How do you bind a surface that mixes exposed backbone and small polar side chains with patches of hydrocarbon and several lysines? That is the problem at this site on archaeal small ribosomal subunit protein eS6, where any polar group the binder buries needs a partner to replace its water.

Target sequence: MPKASVVKIVVSDPKSGKAIQIETKEPQWLYGKKIGDTIDGSKIGLDGYELKITGGSDIAGFPMRKEVEGAVRKKIWWWVDKRMRVKKTVYGNTISDEIVQVNTVIVKYGEKPFEEIYNEFKSNKQ

Starting 66-residue minibinder: DDEFDDYLFDMALDFLLTMYAAGDDEDEIEELLRRLYRARRRGYADDRDVRRLFRRIRDEWDRFDQ

Folding the sequences together gives this model.
């Protein structure tokens, strides 16, 4: 079974709508964490920040869902509108070595303003 | 404006952040993120752009897996 050696962490700022992504090459510190958990931004260079896990994707591309317990794939009913549902395969709420991307939202800001971090991120991506 | 709208917000946010990480159209994705977060603060009912976003996300996810 392929295992993810690198995980992309997307950090979104609810105040500005801006986002950055940071790769972690030793993702073991994420294992076992769940959607809704808060992680320490210092693990990825965001000293003083706290980030809430909102979702993610597994190596096959299936989205994580908070209502599905565990590190498993499962088909669930997915709402297309208030009257109609379809079955979709999703990944459960728990990060494992099958997760390649973790999506987060800032819930506590550090001393360095996010705009400054964002501008540095964009400069390095040129 | 109810539990279904919160469900759609969670799915829209995850979809946008997943697309952001794929590297396509980052400026457009950030504009949609800004509108999505703003709509959550205001309530969803009066934001046509957010309703269009929900429809696009629904259509993309219908293609993803049966």
């Amino acid at each position: 079974m392929p295992k993810a050696s690198v995980v992309k962490i997307v950090v979104s700022d609810p105040k500005s709508g801006k986002a950055i992504q940071i790769e972690t090459k030793e993702p073991q510190w994420l294992y076992g964490k769940k959607i809704g958990d808060t992680i320490d931004g210092s693990k990825i260079g965001l000293d003083g920040y706290e980030l809430k896990i909102t979702g993610g994707s597994d190596i096959a591309g299936f989205p994580m869902r908070k209502e599905v317990e565990g590190a498993v794939r499962k088909k669930i009913w997915w709402w297309v509108d208030k009257r109609m549902r379809v079955k979709k395969t999703v990944y459960g709420n728990t990060i494992s070595d099958e997760i390649v991307q973790v999506n987060t939202v800032i819930v506590k800001y550090g001393e360095k303003p996010f705009e400054e971090i964002y501008n540095e991120f964009k400069s390095n991506k040129q | 404006d109810d539990e279904f709208d919160d469900y759609l917000f969670d799915m829209a946010l995850d979809f946008l952040l997943t697309m952001y990480a794929a590297g396509d159209d980052e400026d457009e994705i950030e504009e949609l993120l800004r509108r999505l977060y703003r709509a959550r603060r205001r309530g969803y009912a009066d934001d046509r752009d957010v309703r269009r976003l929900f429809r696009r996300i629904r259509d993309e996810w219908d293609r993803f897996d049966q």

All structures and effects on binding here are computed, not measured. Each design modifies the baseline, meaning the best binder so far, and every replacement is in the binder.

The first design combines p.Leu17Tyr and p.Glu30Arg. Leu17, in helix 1, rests against target Val10, Ser12 and Asn103, while Glu30, in helix 2, hydrogen-bonds to target Ala19 and Tyr118 and pairs with Lys122. The combination is worth a look, because it severely impairs predicted binding. No reliable bound arrangement emerges. Crowding at 17 and charge repulsion at 30 are both plausible, but cannot be separated.

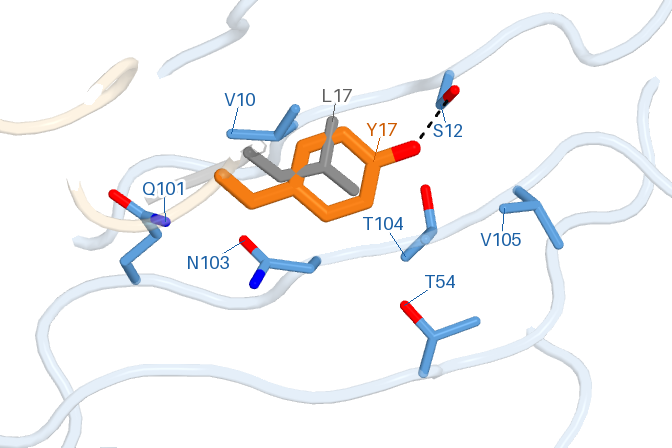
Here p.Leu17Tyr is shown near target Val10, Ser12 and Asn103, with the old side chain gray, the new one orange and target residues blue. Dashes in these pictures mark polar contacts in a single prediction; the text goes by what most predictions agree on, which may be fewer bonds.

Next is p.Tyr37Phe in helix 2. Tyr37 hydrogen-bonds to target Ser12 and lies against Ser12, Pro14 and Val105. With this replacement, the target should find the binder an essentially unchanged partner. Phenylalanine keeps that packing and adds target Asp13 and Gly17, so the hydroxyl seems dispensable. The baseline keeps tyrosine.

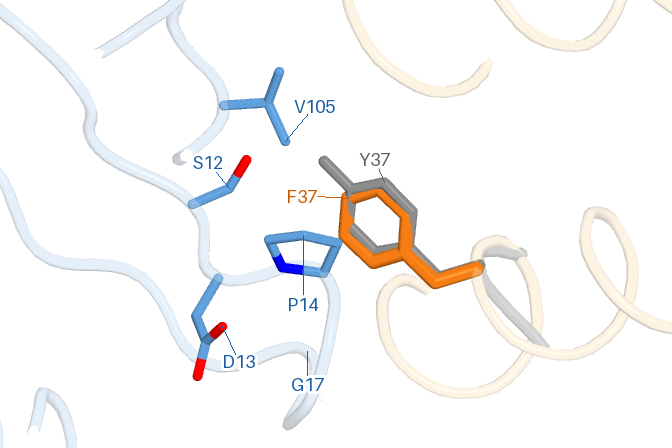
The p.Tyr37Phe replacement beside target Ser12, Pro14 and Val105.

In helix 1, p.Leu13Asn replaces a leucine that leans on target Thr54. Set against the baseline, this variant is a weaker predicted binder. Asparagine hydrogen-bonds to the same threonine, which apparently does not repay the lost nonpolar contact.

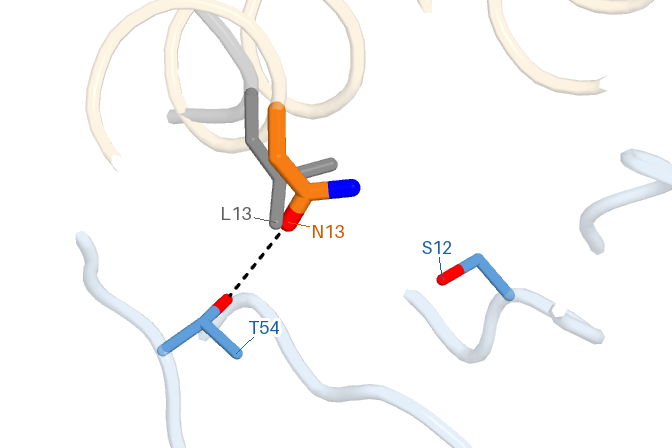
The p.Leu13Asn replacement beside target Ser12 and Thr54.

Also in helix 1 are p.Phe4Tyr and p.Thr18Leu. Phe4 touches target Trp79, Asp81 and Lys82, and Thr18 hydrogen-bonds to target Asn103. The modelled interaction is largely unaffected, and neither is kept. Tyr4 has no lasting contact, while Leu18 meets target Gly56 and Gln101. Either the old contacts matter little or gains offset losses.

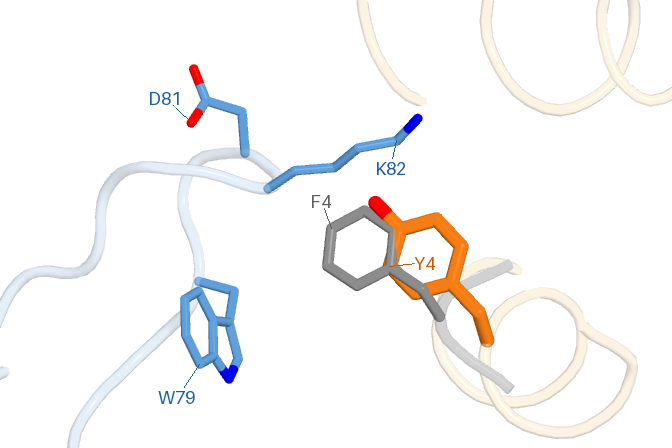
The p.Phe4Tyr replacement with target Trp79, Asp81 and Lys82.

Now take p.Glu30Asp with p.Gln66Asp. Glu30 reaches target Lys18, Ala19, Tyr118 and Lys122, whereas the terminal Gln66 only grazes target Lys75 and Lys87. This variant should bind less tightly than the baseline. Asp30 retains just the hydrogen bond to target Tyr118, and Asp66 finds no stable partner. Shorter reach at 30 is a likely cause, though it is not tested alone.

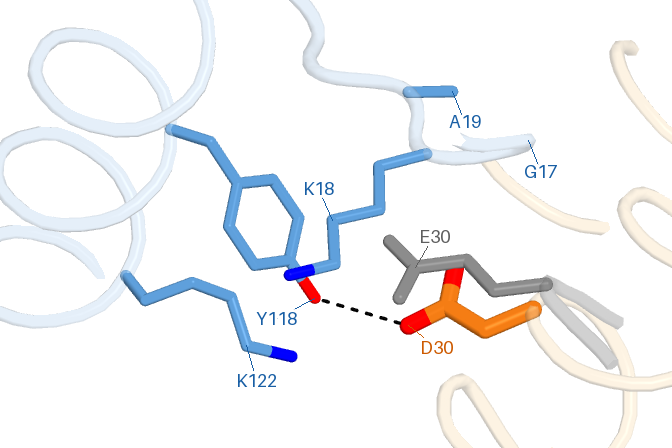
The p.Glu30Asp replacement near target Lys18, Tyr118 and Lys122.

With p.Tyr37Leu, the binder gives up the ring lying on target Ser12, Pro14 and Val105. This one deserves attention because it greatly impairs predicted binding. Leucine reaches only target Pro14. Since phenylalanine is tolerated, the broad aromatic face is probably what counts.

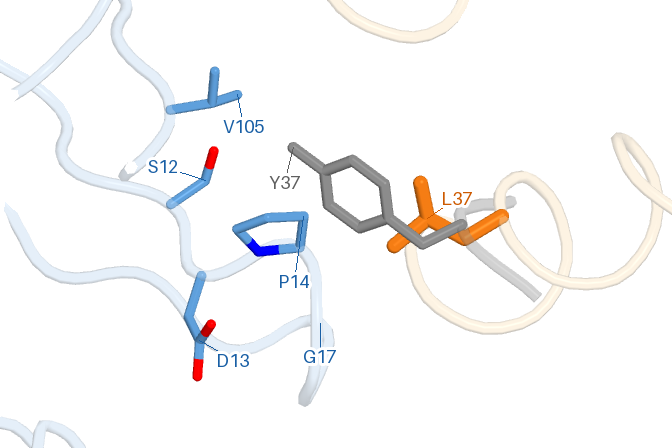
The p.Tyr37Leu replacement with target Ser12, Pro14 and Val105.

Another design pairs p.Leu17Ser with p.Glu26Asp. Leu17 covers target Val10, Ser12 and Asn103, and Glu26, in helix 2, forms salt bridges to target Lys122 and Lys125. Build these in, and the target is expected to find a looser partner. Ser17 loses target Val10 and Ser12, and Asp26 loses both bridges, although binder Asp27 picks up target Lys122. Either shortened side chain could be responsible.

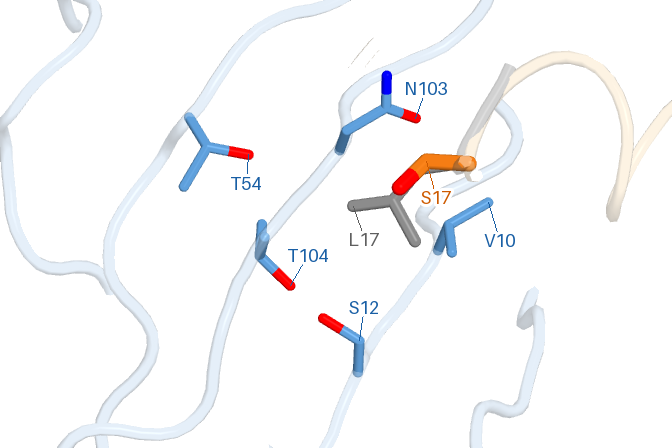
The p.Leu17Ser replacement near target Val10, Ser12 and Asn103.

Combining p.Leu17Ser with p.Tyr37Thr changes two residues that both touch target Ser12, along with Val10 and Val105 respectively. Compared with the baseline, this is a far weaker binder in the model. It has no dependable placement from which to read contacts, but two small polar side chains presumably leave these target strands poorly covered.

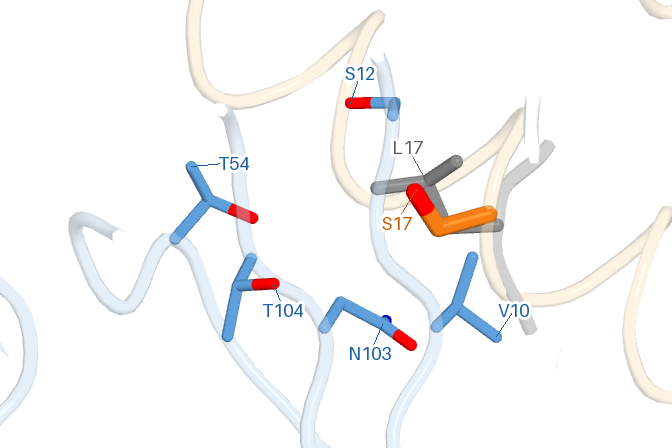
The p.Leu17Ser replacement with target Val10, Ser12, Thr54 and Asn103.

Back in helix 1, consider p.Asp14Asn with p.Ala21Gly. Asp14 hydrogen-bonds to target Asn103 and the Gly56 backbone. Ala21 touches target Gln101 and bonds through its own backbone to target Lys8. The predicted interaction benefits, and this becomes the baseline. Asn14 keeps both bonds and also settles against target Gly55, while Gly21 keeps only the backbone bond. A neutral amide may be cheaper to bury than a carboxylate, but neither replacement can claim the gain alone.

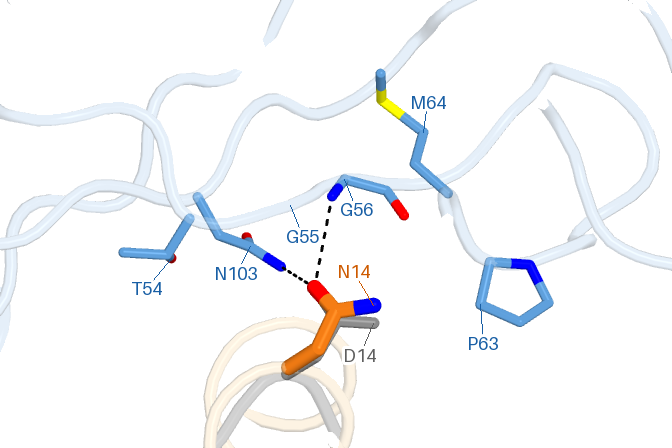
The p.Asp14Asn replacement beside target Gly55, Gly56 and Asn103.

On that baseline, p.Met11Val shortens a helix 1 residue that lies against target Trp78. The variant should bind about as well as the baseline. Valine still reaches the tryptophan, suggesting that the extra length adds little. The replacement is not adopted from this design.

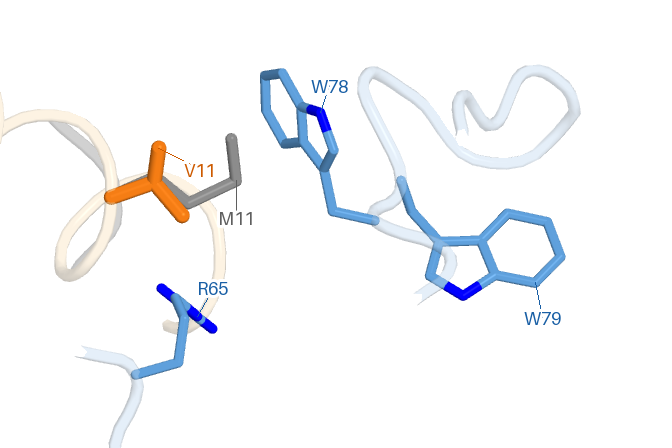
The p.Met11Val replacement near target Arg65, Trp78 and Trp79.

Next, p.Glu30Phe removes a glutamate that now contacts target Lys18 and hydrogen-bonds to Tyr118. It is worth examining because it hardly moves predicted binding. The ring lies along target Lys18, Ala19 and Tyr118, and binder Glu26 takes over hydrogen bonding to that tyrosine. Packing may therefore compensate for the lost polar group. The baseline stands.

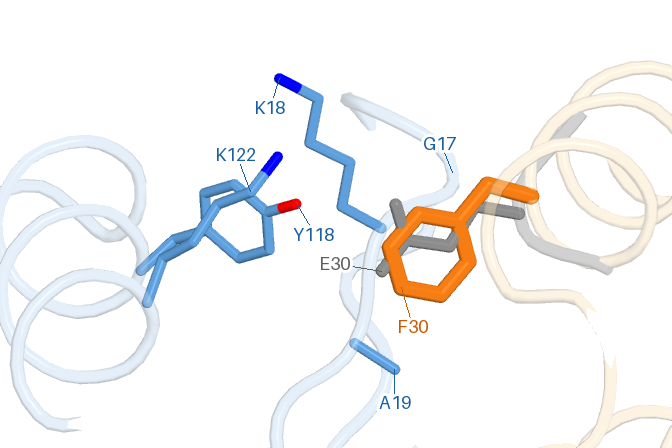
The p.Glu30Phe replacement with target Lys18, Ala19 and Tyr118.

The pair p.Tyr7Asp and p.Asn14Ala alters helix 1. Tyr7 contacts target Arg65 and Trp79, bonding to the latter's backbone, and Asn14 engages target Gly55, Gly56 and Asn103. With both engineered in, the target should find a much looser partner. Asp7 merely brushes target Arg65 and Lys66, and Ala14 scarcely reaches target Asn103. Both positions lose packing and hydrogen bonds, so both may contribute.

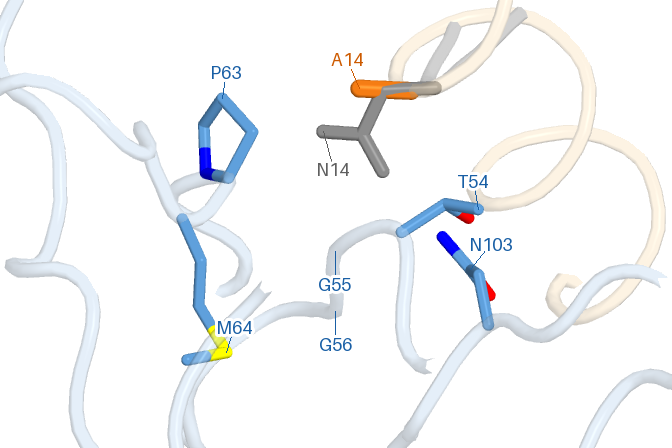
The p.Asn14Ala replacement near target Gly55, Gly56 and Asn103.

Then comes p.Asn14Leu with p.Arg34Leu. Asn14 has its bonds to target Gly56 and Asn103, and Arg34, in helix 2, touches target Ser16. Against the baseline, the variant is computed to be a weaker binder. Leu14 contacts only target Pro63, Leu34 meets target Ser16 and Gly17, and binder Tyr37 loses packing against target Ser12 and Val105. Leucine's inability to hydrogen-bond at 14 is a reasonable, unproven explanation.

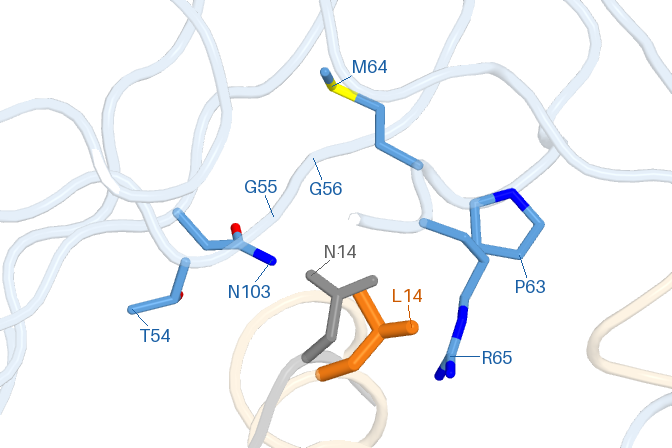
The p.Asn14Leu replacement with target Gly56, Pro63 and Asn103.

Now p.Met11Val returns alongside p.Ala22Arg. Met11 lies on target Trp78, while Ala22, also in helix 1, just skims target Gln101. The modelled interaction benefits, and both enter the baseline. Val11 lightly touches target Arg65, and Arg22 is similarly tentative near target Ser57, Gly61 and Gln101. Elsewhere, binder Tyr7, Trp61 and Phe64 gain contacts with target Glu67, Val90 and Pro63, respectively. Since valine alone is neutral, Arg22 appears to matter, possibly in concert with it, though its own faint contacts do not explain why.

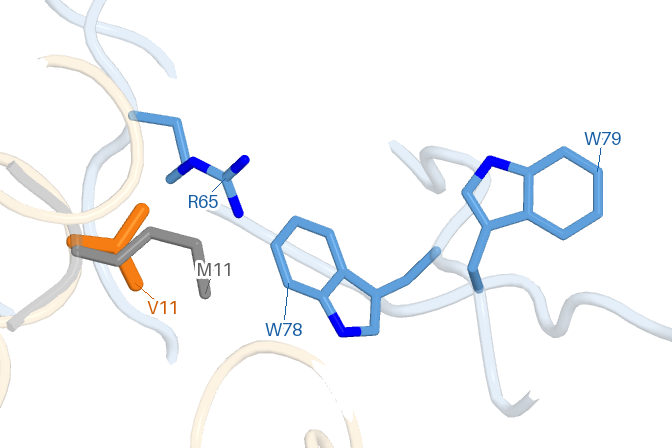
The p.Met11Val replacement beside target Arg65, Trp78 and Trp79.

Consider p.Asp10Lys with p.Gly21Trp in helix 1. Asp10 forms a salt bridge with target Lys66, and the Gly21 backbone bonds to target Lys8. This variant should bind far less tightly than the baseline. No trustworthy complex results. A lysine facing another lysine could be repelled, and tryptophan may not fit where the helix approaches so closely.

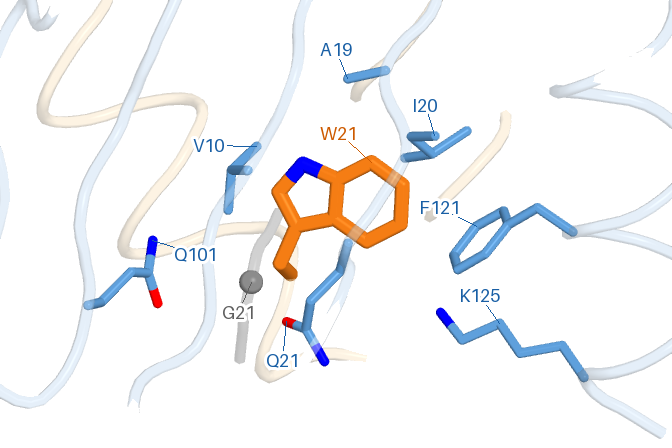
The p.Gly21Trp replacement near target Val10, Gln21 and Gln101.

In helix 3, p.Glu60Arg reverses the charge of a residue with no persistent target contact. It merits a look because it improves predicted binding, and it joins the baseline. Arg60 has no persistent contact either. Elsewhere, binder Asn14 gains a bond to the target Met64 backbone and binder Phe15 meets target Trp78, while binder Tyr7 and Arg34 lose contacts. The effect may come from overall charge or a small shift in seating.

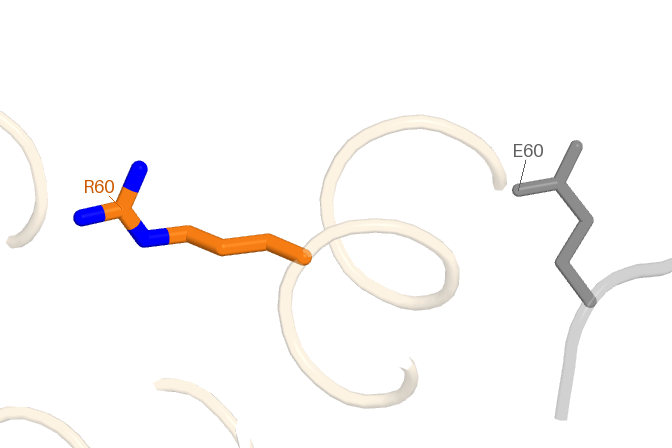
The p.Glu60Arg replacement, with the old binder overlaid on the new pose and no target residue near enough to draw.

Another helix 1 pair is p.Phe15Leu and p.Gly21Leu. Phe15 rests on target Trp78, and Gly21 offers only its backbone to target Lys8. Given these two, the target is predicted to find the binder a looser partner. Leu15 touches target Pro63 and Trp78, and Leu21 touches target Lys8, Val10, Gln21 and Gln101. However, the backbone bond at 21 disappears, as does the bond from binder Tyr20 to target Lys122. Added bulk may displace polar contacts, although losing the ring at 15 could also matter.

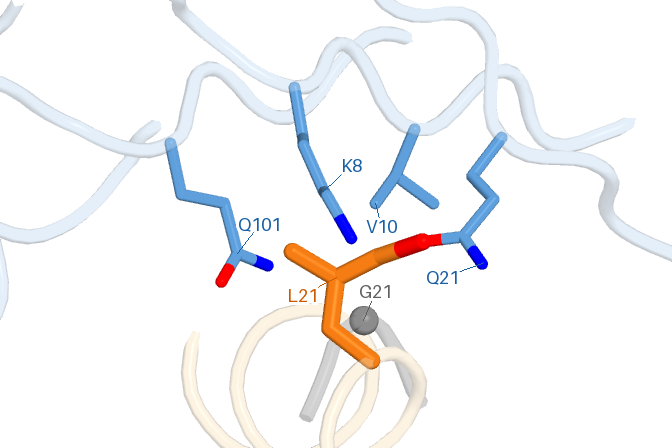
The p.Gly21Leu replacement with target Lys8, Val10, Gln21 and Gln101.

With p.Val11Tyr, a large ring replaces the valine that now sits against target Arg65. Set beside the baseline, the variant is a weaker predicted binder. Tyr11 keeps that contact and adds both packing and a hydrogen bond to target Trp78, so the contacts do not account for the decline.

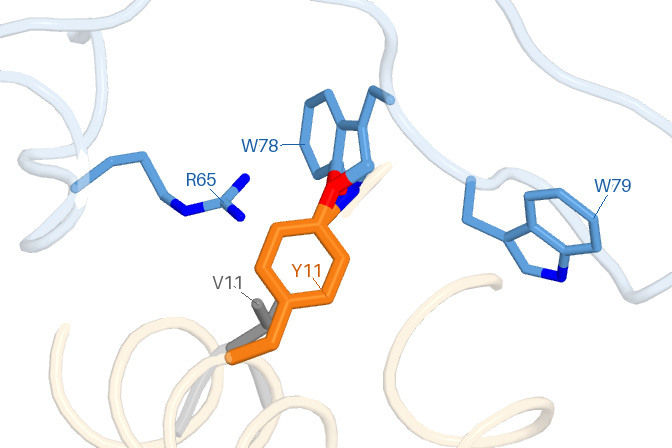
The p.Val11Tyr replacement near target Arg65, Trp78 and Trp79.

The best design overall carries p.Met11Val, p.Asp14Asn, p.Ala21Gly, p.Ala22Arg and p.Glu60Arg, and is predicted to bind far better than the starting minibinder.

Its sequence: DDEFDDYLFDVALNFLLTMYGRGDDEDEIEELLRRLYRARRRGYADDRDVRRLFRRIRDRWDRFDQ

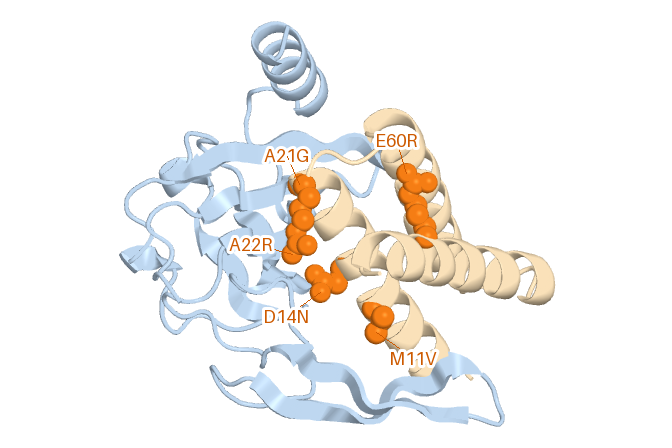
The whole final complex, with the target pale blue, the binder pale orange and side chains that differ from the start as orange spheres.

So what does this target want? The predictions favor covering its strands around Val10, Thr54 and Val105 with leucines at binder positions 13 and 17 and an aromatic ring at 37. They favor asparagine at binder position 14, bonding to target Asn103 and the backbone of Gly56 and Met64. Toward the target helix bearing Tyr118, Lys122 and Lys125, reach seems important: glutamate suits binder position 26, and glutamate or phenylalanine suits 30. The preferred binder also has glycine at 21, valine at 11 and arginines at 22 and 60, with Arg22 ultimately bonding to target Ser57 and Arg60 apparently acting indirectly.

The clearest things to avoid in the binder, by these predictions, are leucine at 37, asparagine at 13 and tyrosine at 11. Paired replacements argue more tentatively against bulk at 21, nonpolar residues at 14, serine or tyrosine at 17, aspartate at 7, 26 or 30, and positive charge at 10 or 30, where the binder faces target lysines.